Substitutions in a minibinder against GTP cyclohydrolase-2

Our target is GTP cyclohydrolase-2, with this sequence: MIEFYSKARLPSRFGSFEIYVFKNDENKDHAVIVHGDVRGKSDVPVRIHSECLTGDVLGSMRCDCRDQLIESLKYIGSQPYGMLIYMRQEGRGIGLLNKIRAYNLQDQGLDTVEANLEQGLPVDERKYDYAVDVIKYFNIESIQLITNNPEKLKYLEEHGIKITKRIPIIIPPTKFDEFYLETKRERMGHLF

The minibinder starts as: SEYSKEEEQFYDMVMRIIYYFFYVYAYPAGYGEENRPSEEEKKAMQEDLQAMAKEDGMGLEFDN

This is the structural model for those sequences.
Amino acid sequence: MIEFYSKARLPSRFGSFEIYVFKNDENKDHAVIVHGDVRGKSDVPVRIHSECLTGDVLGSMRCDCRDQLIESLKYIGSQPYGMLIYMRQEGRGIGLLNKIRAYNLQDQGLDTVEANLEQGLPVDERKYDYAVDVIKYFNIESIQLITNNPEKLKYLEEHGIKITKRIPIIIPPTKFDEFYLETKRERMGHLF
Amino acid sequence: SEYSKEEEQFYDMVMRIIYYFFYVYAYPAGYGEENRPSEEEKKAMQEDLQAMAKEDGMGLEFDN
Repeated sequence: MIEFYSKARLPSRFGSFEIYVFKNDENKDHAVIVHGDVRGKSDVPVRIHSECLTGDVLGSMRCDCRDQLIESLKYIGSQPYGMLIYMRQEGRGIGLLNKIRAYNLQDQGLDTVEANLEQGLPVDERKYDYAVDVIKYFNIESIQLITNNPEKLKYLEEHGIKITKRIPIIIPPTKFDEFYLETKRERMGHLF
Repeated sequence: SEYSKEEEQFYDMVMRIIYYFFYVYAYPAGYGEENRPSEEEKKAMQEDLQAMAKEDGMGLEFDN
């Protein structure tokens, strides 16, 4: 279940964007970035963007969903309308906060949902429930899903979202990757 | 390919707005309502973000 909380309007030549936050059962600041008017529309380009895992190699690479976010917003802003749903994963602080709150309020008789959250895994049937609720909130009739992951397609279809097309996303190399590739070409040009 | 300076500034502002919503919604909801910023504090944060946006040539408005 979601309920409107707040929005910001940030118009630009890159798109007519509004950024929404909805109250939700997870108490997370998932953001919904809308370009143009999506209400009641069909074939709406939608990207469900998960915040990158900040795994054990974060310091060794310029890891981010930032490039995926920007390319998705650039594509969406070039369309008549579209939407990006920015899903906040369990972060270091917010995940710990939710865990401590759960202990303080319901430390005995905890159900399976809380156990899954303590293992750092979402409940499978609710992995994209927020996104489904958002799409329904805007009365979107069908979407074109921007993804390289077929599991997202299956999940949304199983939850009543009509998907008419999959749009692949192509991420240009990062600055690290460009430096690495350029070095490889220069050194390997003698051998290849 | 790299993004232009204007594109980077725009998308950075999108991220700043997302972080603002963390502080006004997710943080108090997770830690307890005593950590919720006052309406005055929220307005000050919004004005700071609006000033940053204006410096970068953008108009930012919040739905209060």

The structures here are modeled, and every effect on binding is a prediction drawn from them, not a measurement.

We begin with F22K+A26Q+E61W, taking the starting design as the reference. On the binder's first helix, F22 touches target D29, and A26 touches target K28 and D29. In its tail, E61 makes a backbone hydrogen bond and a salt bridge with target R9. Put simply, the trio is predicted to make the binder stick far less tightly. No reliable bound arrangement emerges, and we cannot single out a culprit.

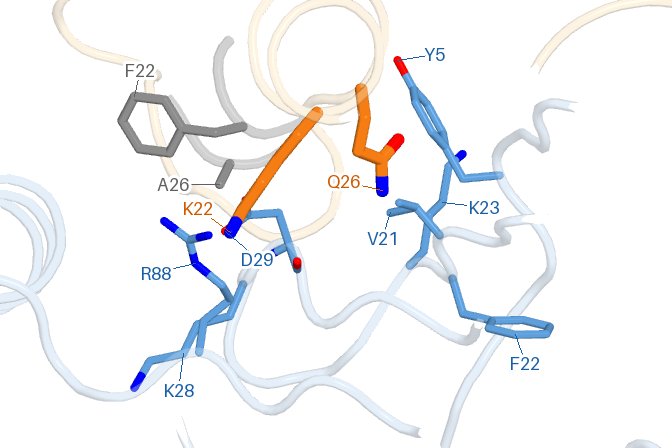
F22K and A26Q are laid onto the earlier pose near target K28 and D29, with old side chains gray, new ones orange and target residues blue. Dashes in these pictures mark polar contacts in a single prediction; the discussion ignores those that don't recur across predictions.

Next is F10V, at a helix position whose ring sits among target L10, S12, F14 and F17. Benchmarked against the reference, this variant ranks far lower for predicted binding, and its placement is uncertain. Valine is probably too short to fill that pocket.

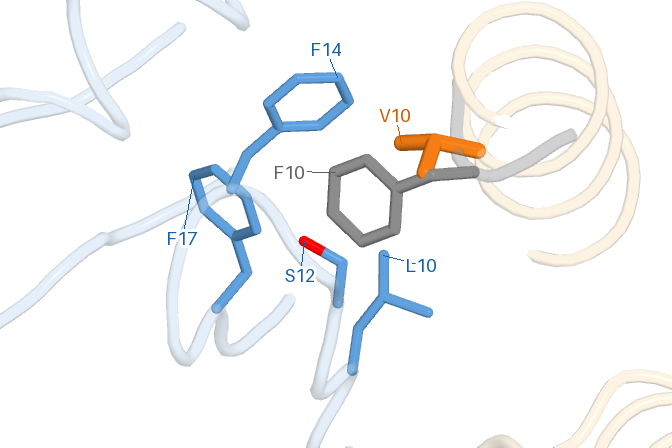
F10V is shown with target L10, S12, F14 and F17.

Consider E7G, where the glutamate lies against target F14 and forms a salt bridge with target K74. Relative to the reference, computed affinity is sharply lowered, with no dependable pose. Glycine leaves nothing to cover this surface, and it may also loosen the helix.

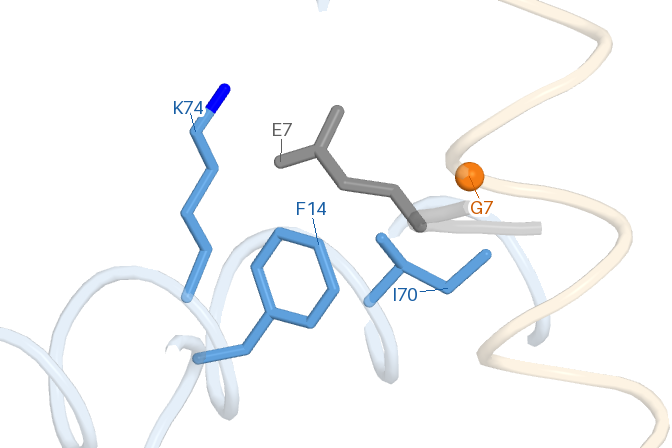
E7G is laid onto the earlier pose beside target F14, I70 and K74.

One turn along, Y11D replaces a tyrosine resting on I70 and L73 of a target helix. Put simply, we expect this binder to stick much less tightly. Its position is unresolved, but a charged carboxylate would plausibly suit that greasy patch poorly.

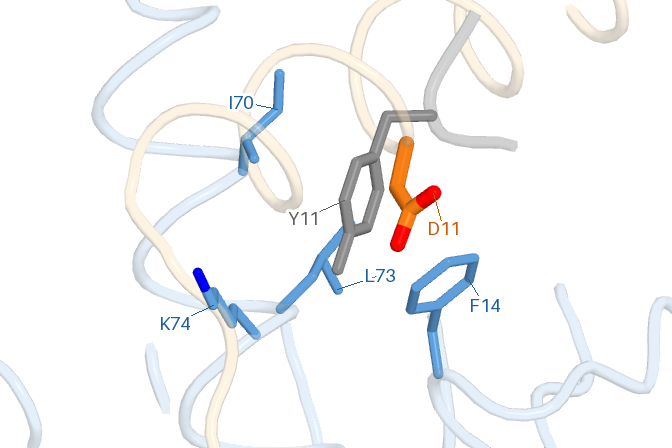
Y11D is laid onto the earlier pose near target I70 and L73.

F22S changes the phenylalanine that leans on target D29 and hydrogen-bonds to it through the backbone. Against the reference, this variant ranks higher for predicted binding, and it becomes the new reference. Serine offers D29 a side-chain hydrogen bond, while binder A26 lets go of target K28. A small hydroxyl seems to fit this polar spot better than a bulky ring.

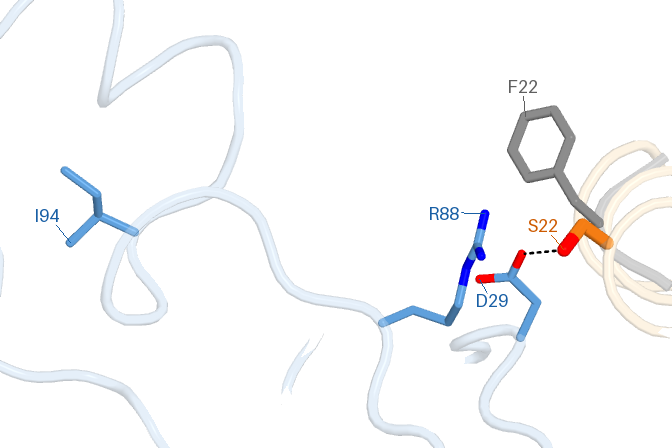
F22S is shown with target D29, R88 and I94.

Now consider F62M, in the tail, where the ring rests on target A8. Modeled affinity drops steeply. Methionine still reaches A8, but the binder shifts, and its Y25 and A29 come away from target N27. Perhaps the rigid ring holds the tail in a way that a flexible chain cannot.

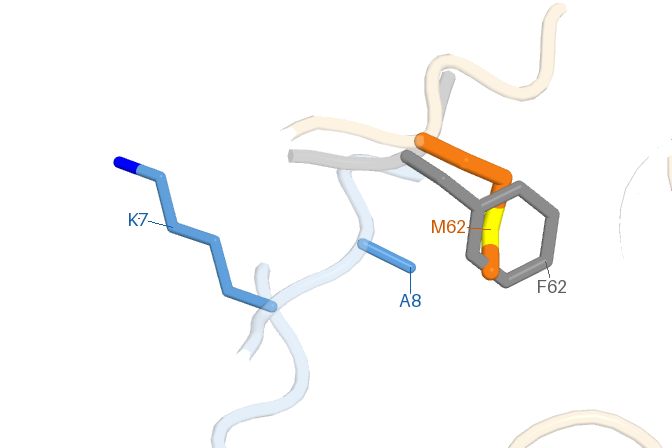
F62M is shown beside target K7 and A8.

In Y3N+I17K+G59Q, binder Y3 starts out on target I70 and E71, binder I17 lies on target L10 and I19, and binder G59 grazes target R9 to P11. In short, the predicted grip is far weaker, and no clear pose remains. Lysine in a hydrophobic patch is a natural suspect, though it is not tested alone.

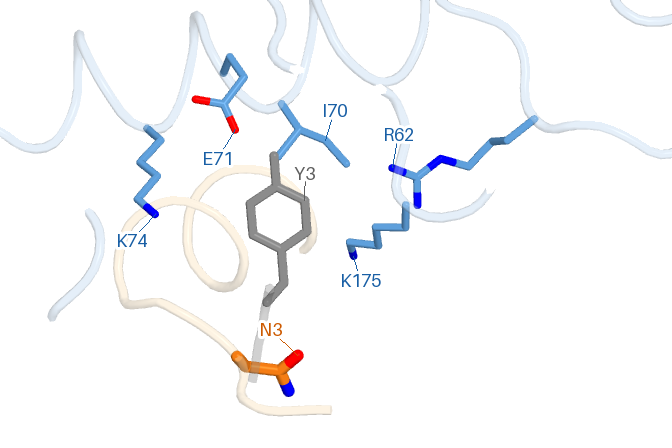
Y3N is laid onto the earlier pose near target I70 and E71.

E2L alters a residue at the start of the helix that only brushes target K175. The variant ranks about level with the reference for predicted binding, so we keep E2. Leucine finds no lasting partner, and binder A29 loses target N27. Position 2 appears to matter little.

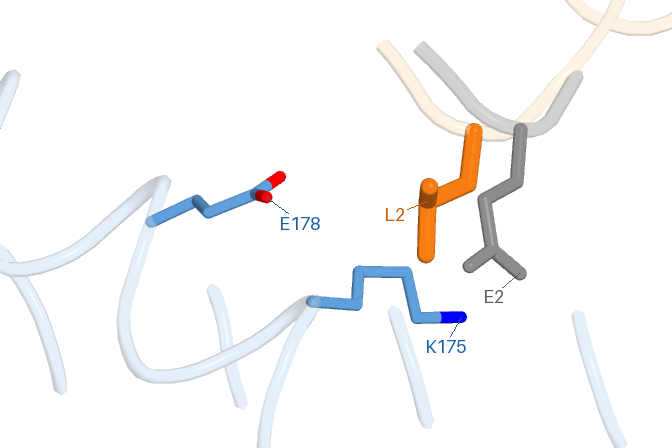
E2L is shown with target K175 and E178.

Take E6K+E7R+E61G. These glutamates form salt bridges with target R13, K74 and R9, respectively, and the first two also touch target F14. Predicted affinity is greatly lowered, and the binder cannot be placed reliably. Positive charges facing positive charges probably repel, although the lost tail salt bridge could matter too.

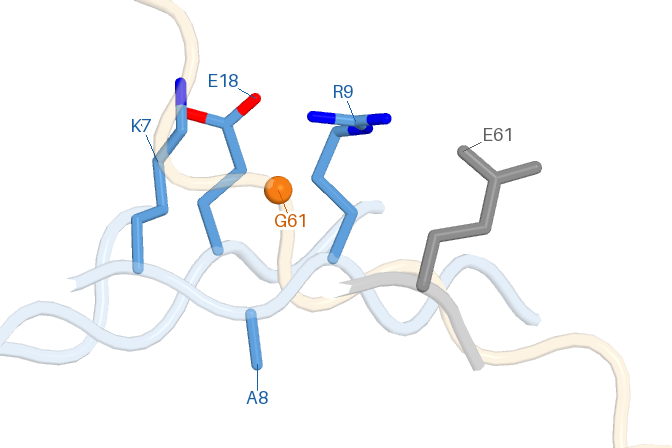
E61G is laid onto the earlier pose near target K7, A8 and R9.

I17F enlarges the side chain lying on target L10 and I19. Put simply, it is predicted to make the binder hold far less tightly. The ring touches target A8 and I19, the pose moves, and binder Y25 loses target K23, N24 and N27. I read this as crowding that displaces the helix.

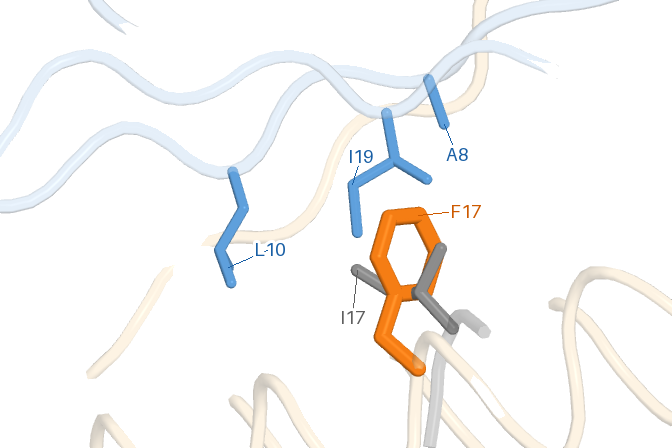
I17F is shown with target A8, L10 and I19.

G30I+G59F replaces two glycines: G30, in the first helix, has no regular partner, and G59 skims target R9 to P11. Benchmarked against the reference, the pair ranks higher for computed binding, and both carry forward. Binder I30 now meets target N27, while F59 still only skims the surface. The binder resettles, with Y11 trading target L73 for R66 and L69, Y19 reaching target R88, and D12 losing its salt bridge to target R66. The new packing may explain the gain, but neither substitution can claim it alone.

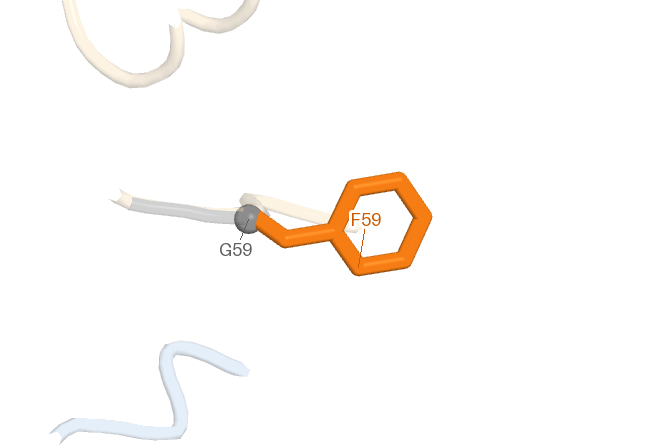
G59F is shown with the old binder laid onto the new pose and no target residue close enough to draw.

Consider E7F+E8D+D63W. Binder E7 touches target F14 and pairs with target K74, and binder E8 pairs with target R66. In the tail, D63 forms salt bridges with target K7 and R9. Predicted affinity is raised, and this becomes our reference. Binder F7 lies against target F14, I70 and K74, while W63 keeps the backbone bond to target K7 and adds target F4. Binder D8 has no stable contact, and Y3 moves from target I70 and E71 to F14. Broader aromatic packing apparently outweighs the lost salt bridges, though the three effects are not separated.

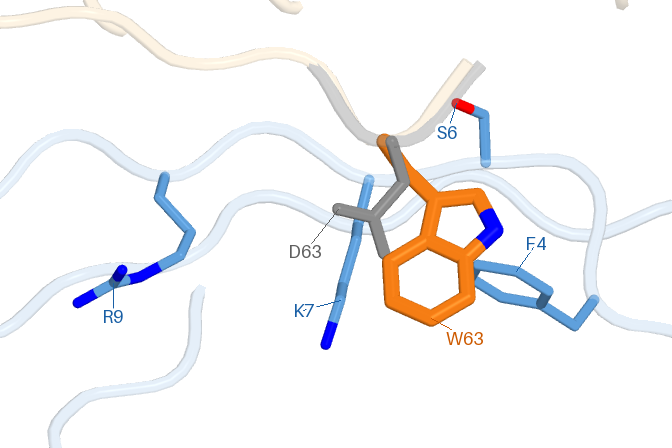
D63W is shown with target F4, S6, K7 and R9.

On the binder's second helix, M45I changes a methionine touching target K99 and Y103. Put simply, the binder is expected to stick about as before, and M45 stays. Isoleucine keeps only Y103, and binder V14 and Y19 shed some packing, so this region seems to have some tolerance.

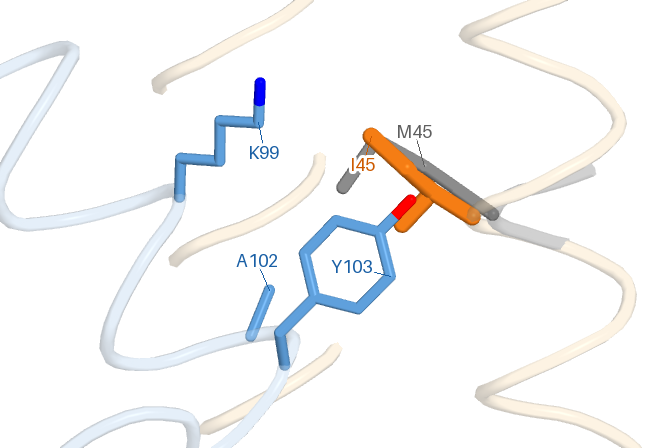
M45I is shown with target K99, A102 and Y103.

We turn to Y19W+Y27N+E41S. Binder Y19 nestles among target R88, N98, R101, A102 and L105, binder Y27 touches target G95, and binder E41 forms a salt bridge with target K99. Against the reference, this variant ranks lower for predicted binding. In the shifted pose, tryptophan merely grazes target V57 and R88, and the other two positions disengage. The larger ring may not fit, but any of these losses could contribute.

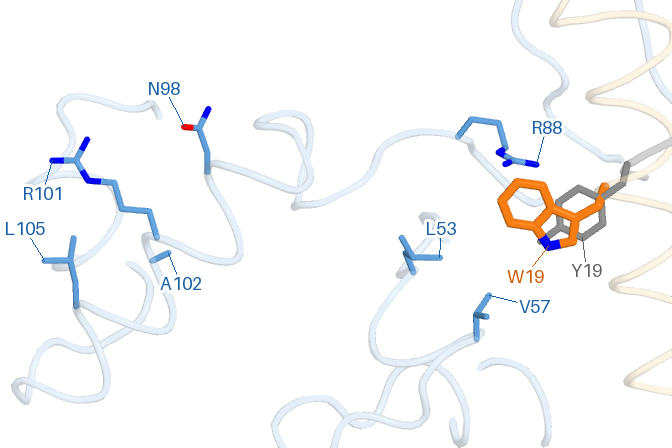
Y19W is shown with target V57, R88, N98, R101, A102 and L105.

Now take F7Y+Y25Q. Binder F7 covers target F14, I70 and K74, and binder Y25 lies across target Y5, S6 and V21. Computed affinity falls a long way. Binder Y7 keeps the same partners, Q25 retains only target Y5, and Y11 slips off target I70 and L73 as the pose moves. Losing the ring at 25 is a plausible cause, but the added hydroxyl at 7 may share the blame.

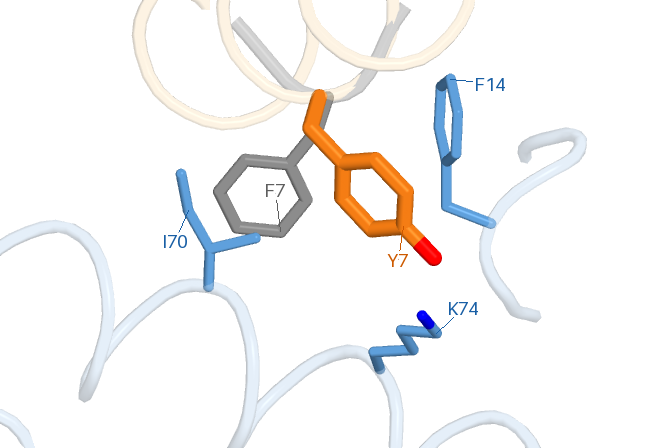
F7Y is shown near target F14, I70 and K74, with the old binder laid onto the new pose.

F10L+R16Y changes the ring seated among target L10, S12, F14 and F17, along with an arginine that hydrogen-bonds to the backbone of target A102 and Y103. Put simply, the modeled binder sticks far less tightly, and it has no trustworthy pose. As with valine, leucine may underfill the pocket, though losing the arginine's hydrogen bonds could also count.

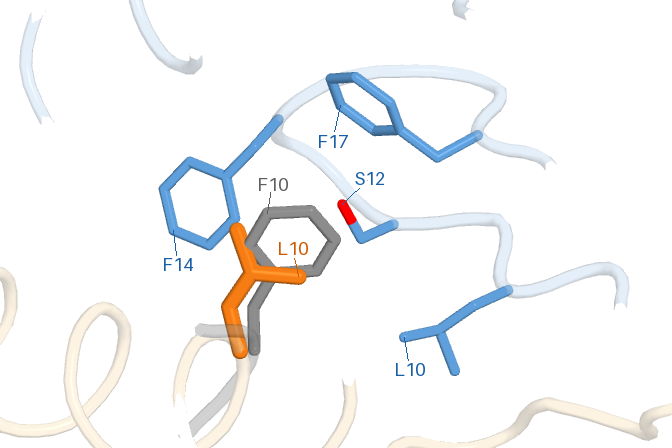
F10L is laid onto the earlier pose among target L10, S12, F14 and F17.

R16W+F21M replaces that same arginine, bonded to target A102 and Y103, and a ring spanning target S6, K7, A8, I19 and V21. Benchmarked against the reference, the variant ranks far lower for predicted binding. Tryptophan makes no persistent contact, and methionine misses A8 and I19. Two separate footholds are probably weakened at once.

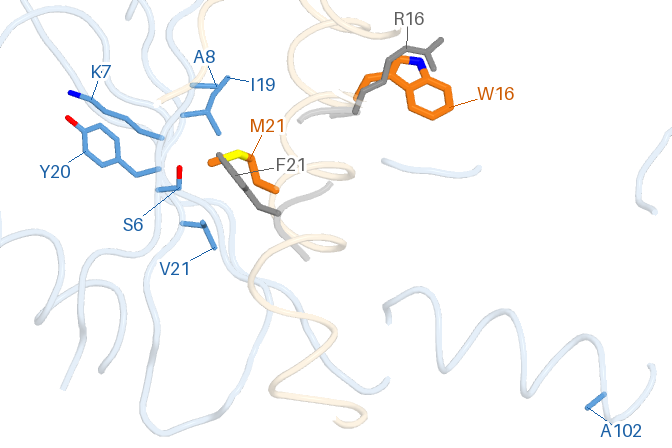
R16W and F21M are shown with target S6, K7, A8, I19, V21 and A102.

The best design overall carries E7F+E8D+F22S+G30I+G59F+D63W. It ranks far above the start for predicted binding, and its interface is modeled with confidence. Its sequence is: SEYSKEFDQFYDMVMRIIYYFSYVYAYPAIYGEENRPSEEEKKAMQEDLQAMAKEDGMFLEFWN

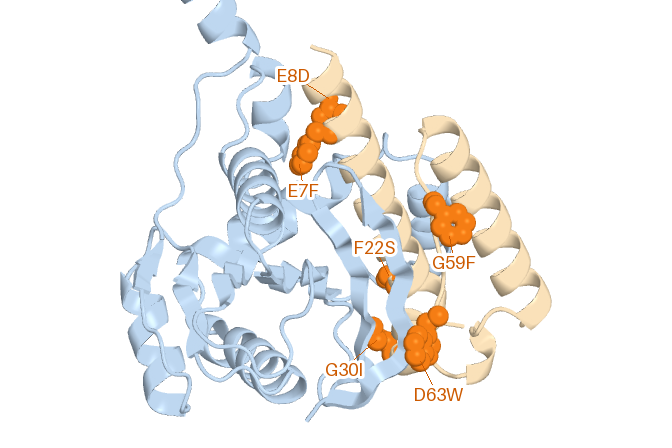
The final complex is shown with the target pale blue, the binder pale orange and side chains that differ from the start as orange spheres.

So what does this target want? The predictions favor a long helix with a hydrophobic face: F7 and F10 around target F14, Y11 on the helix bearing target I70, and I17, F21 and Y25 across the target's strands. Single substitutions support an aromatic ring at 10 and 11, isoleucine over phenylalanine at 17, and a small hydrogen-bonding side chain at 22, beside target D29. Evidence from combined substitutions also favors R16 and Y19 against the helix bearing target A102, and I30 together with F59.

In the tail, the predictions favor backbone pairing with target K7 and R9, accompanied by aromatic rings at 62 and probably 63. The best design also keeps E6 and E61 opposite target R13 and R9, while binder positions 2 and 45 tolerate the changes tried. The models advise against glycine at 7, charge in the hydrophobic patches, positive residues facing the target's arginines and lysines, extra bulk at 17 and perhaps 19, and trading the anchoring rings for smaller or more flexible side chains.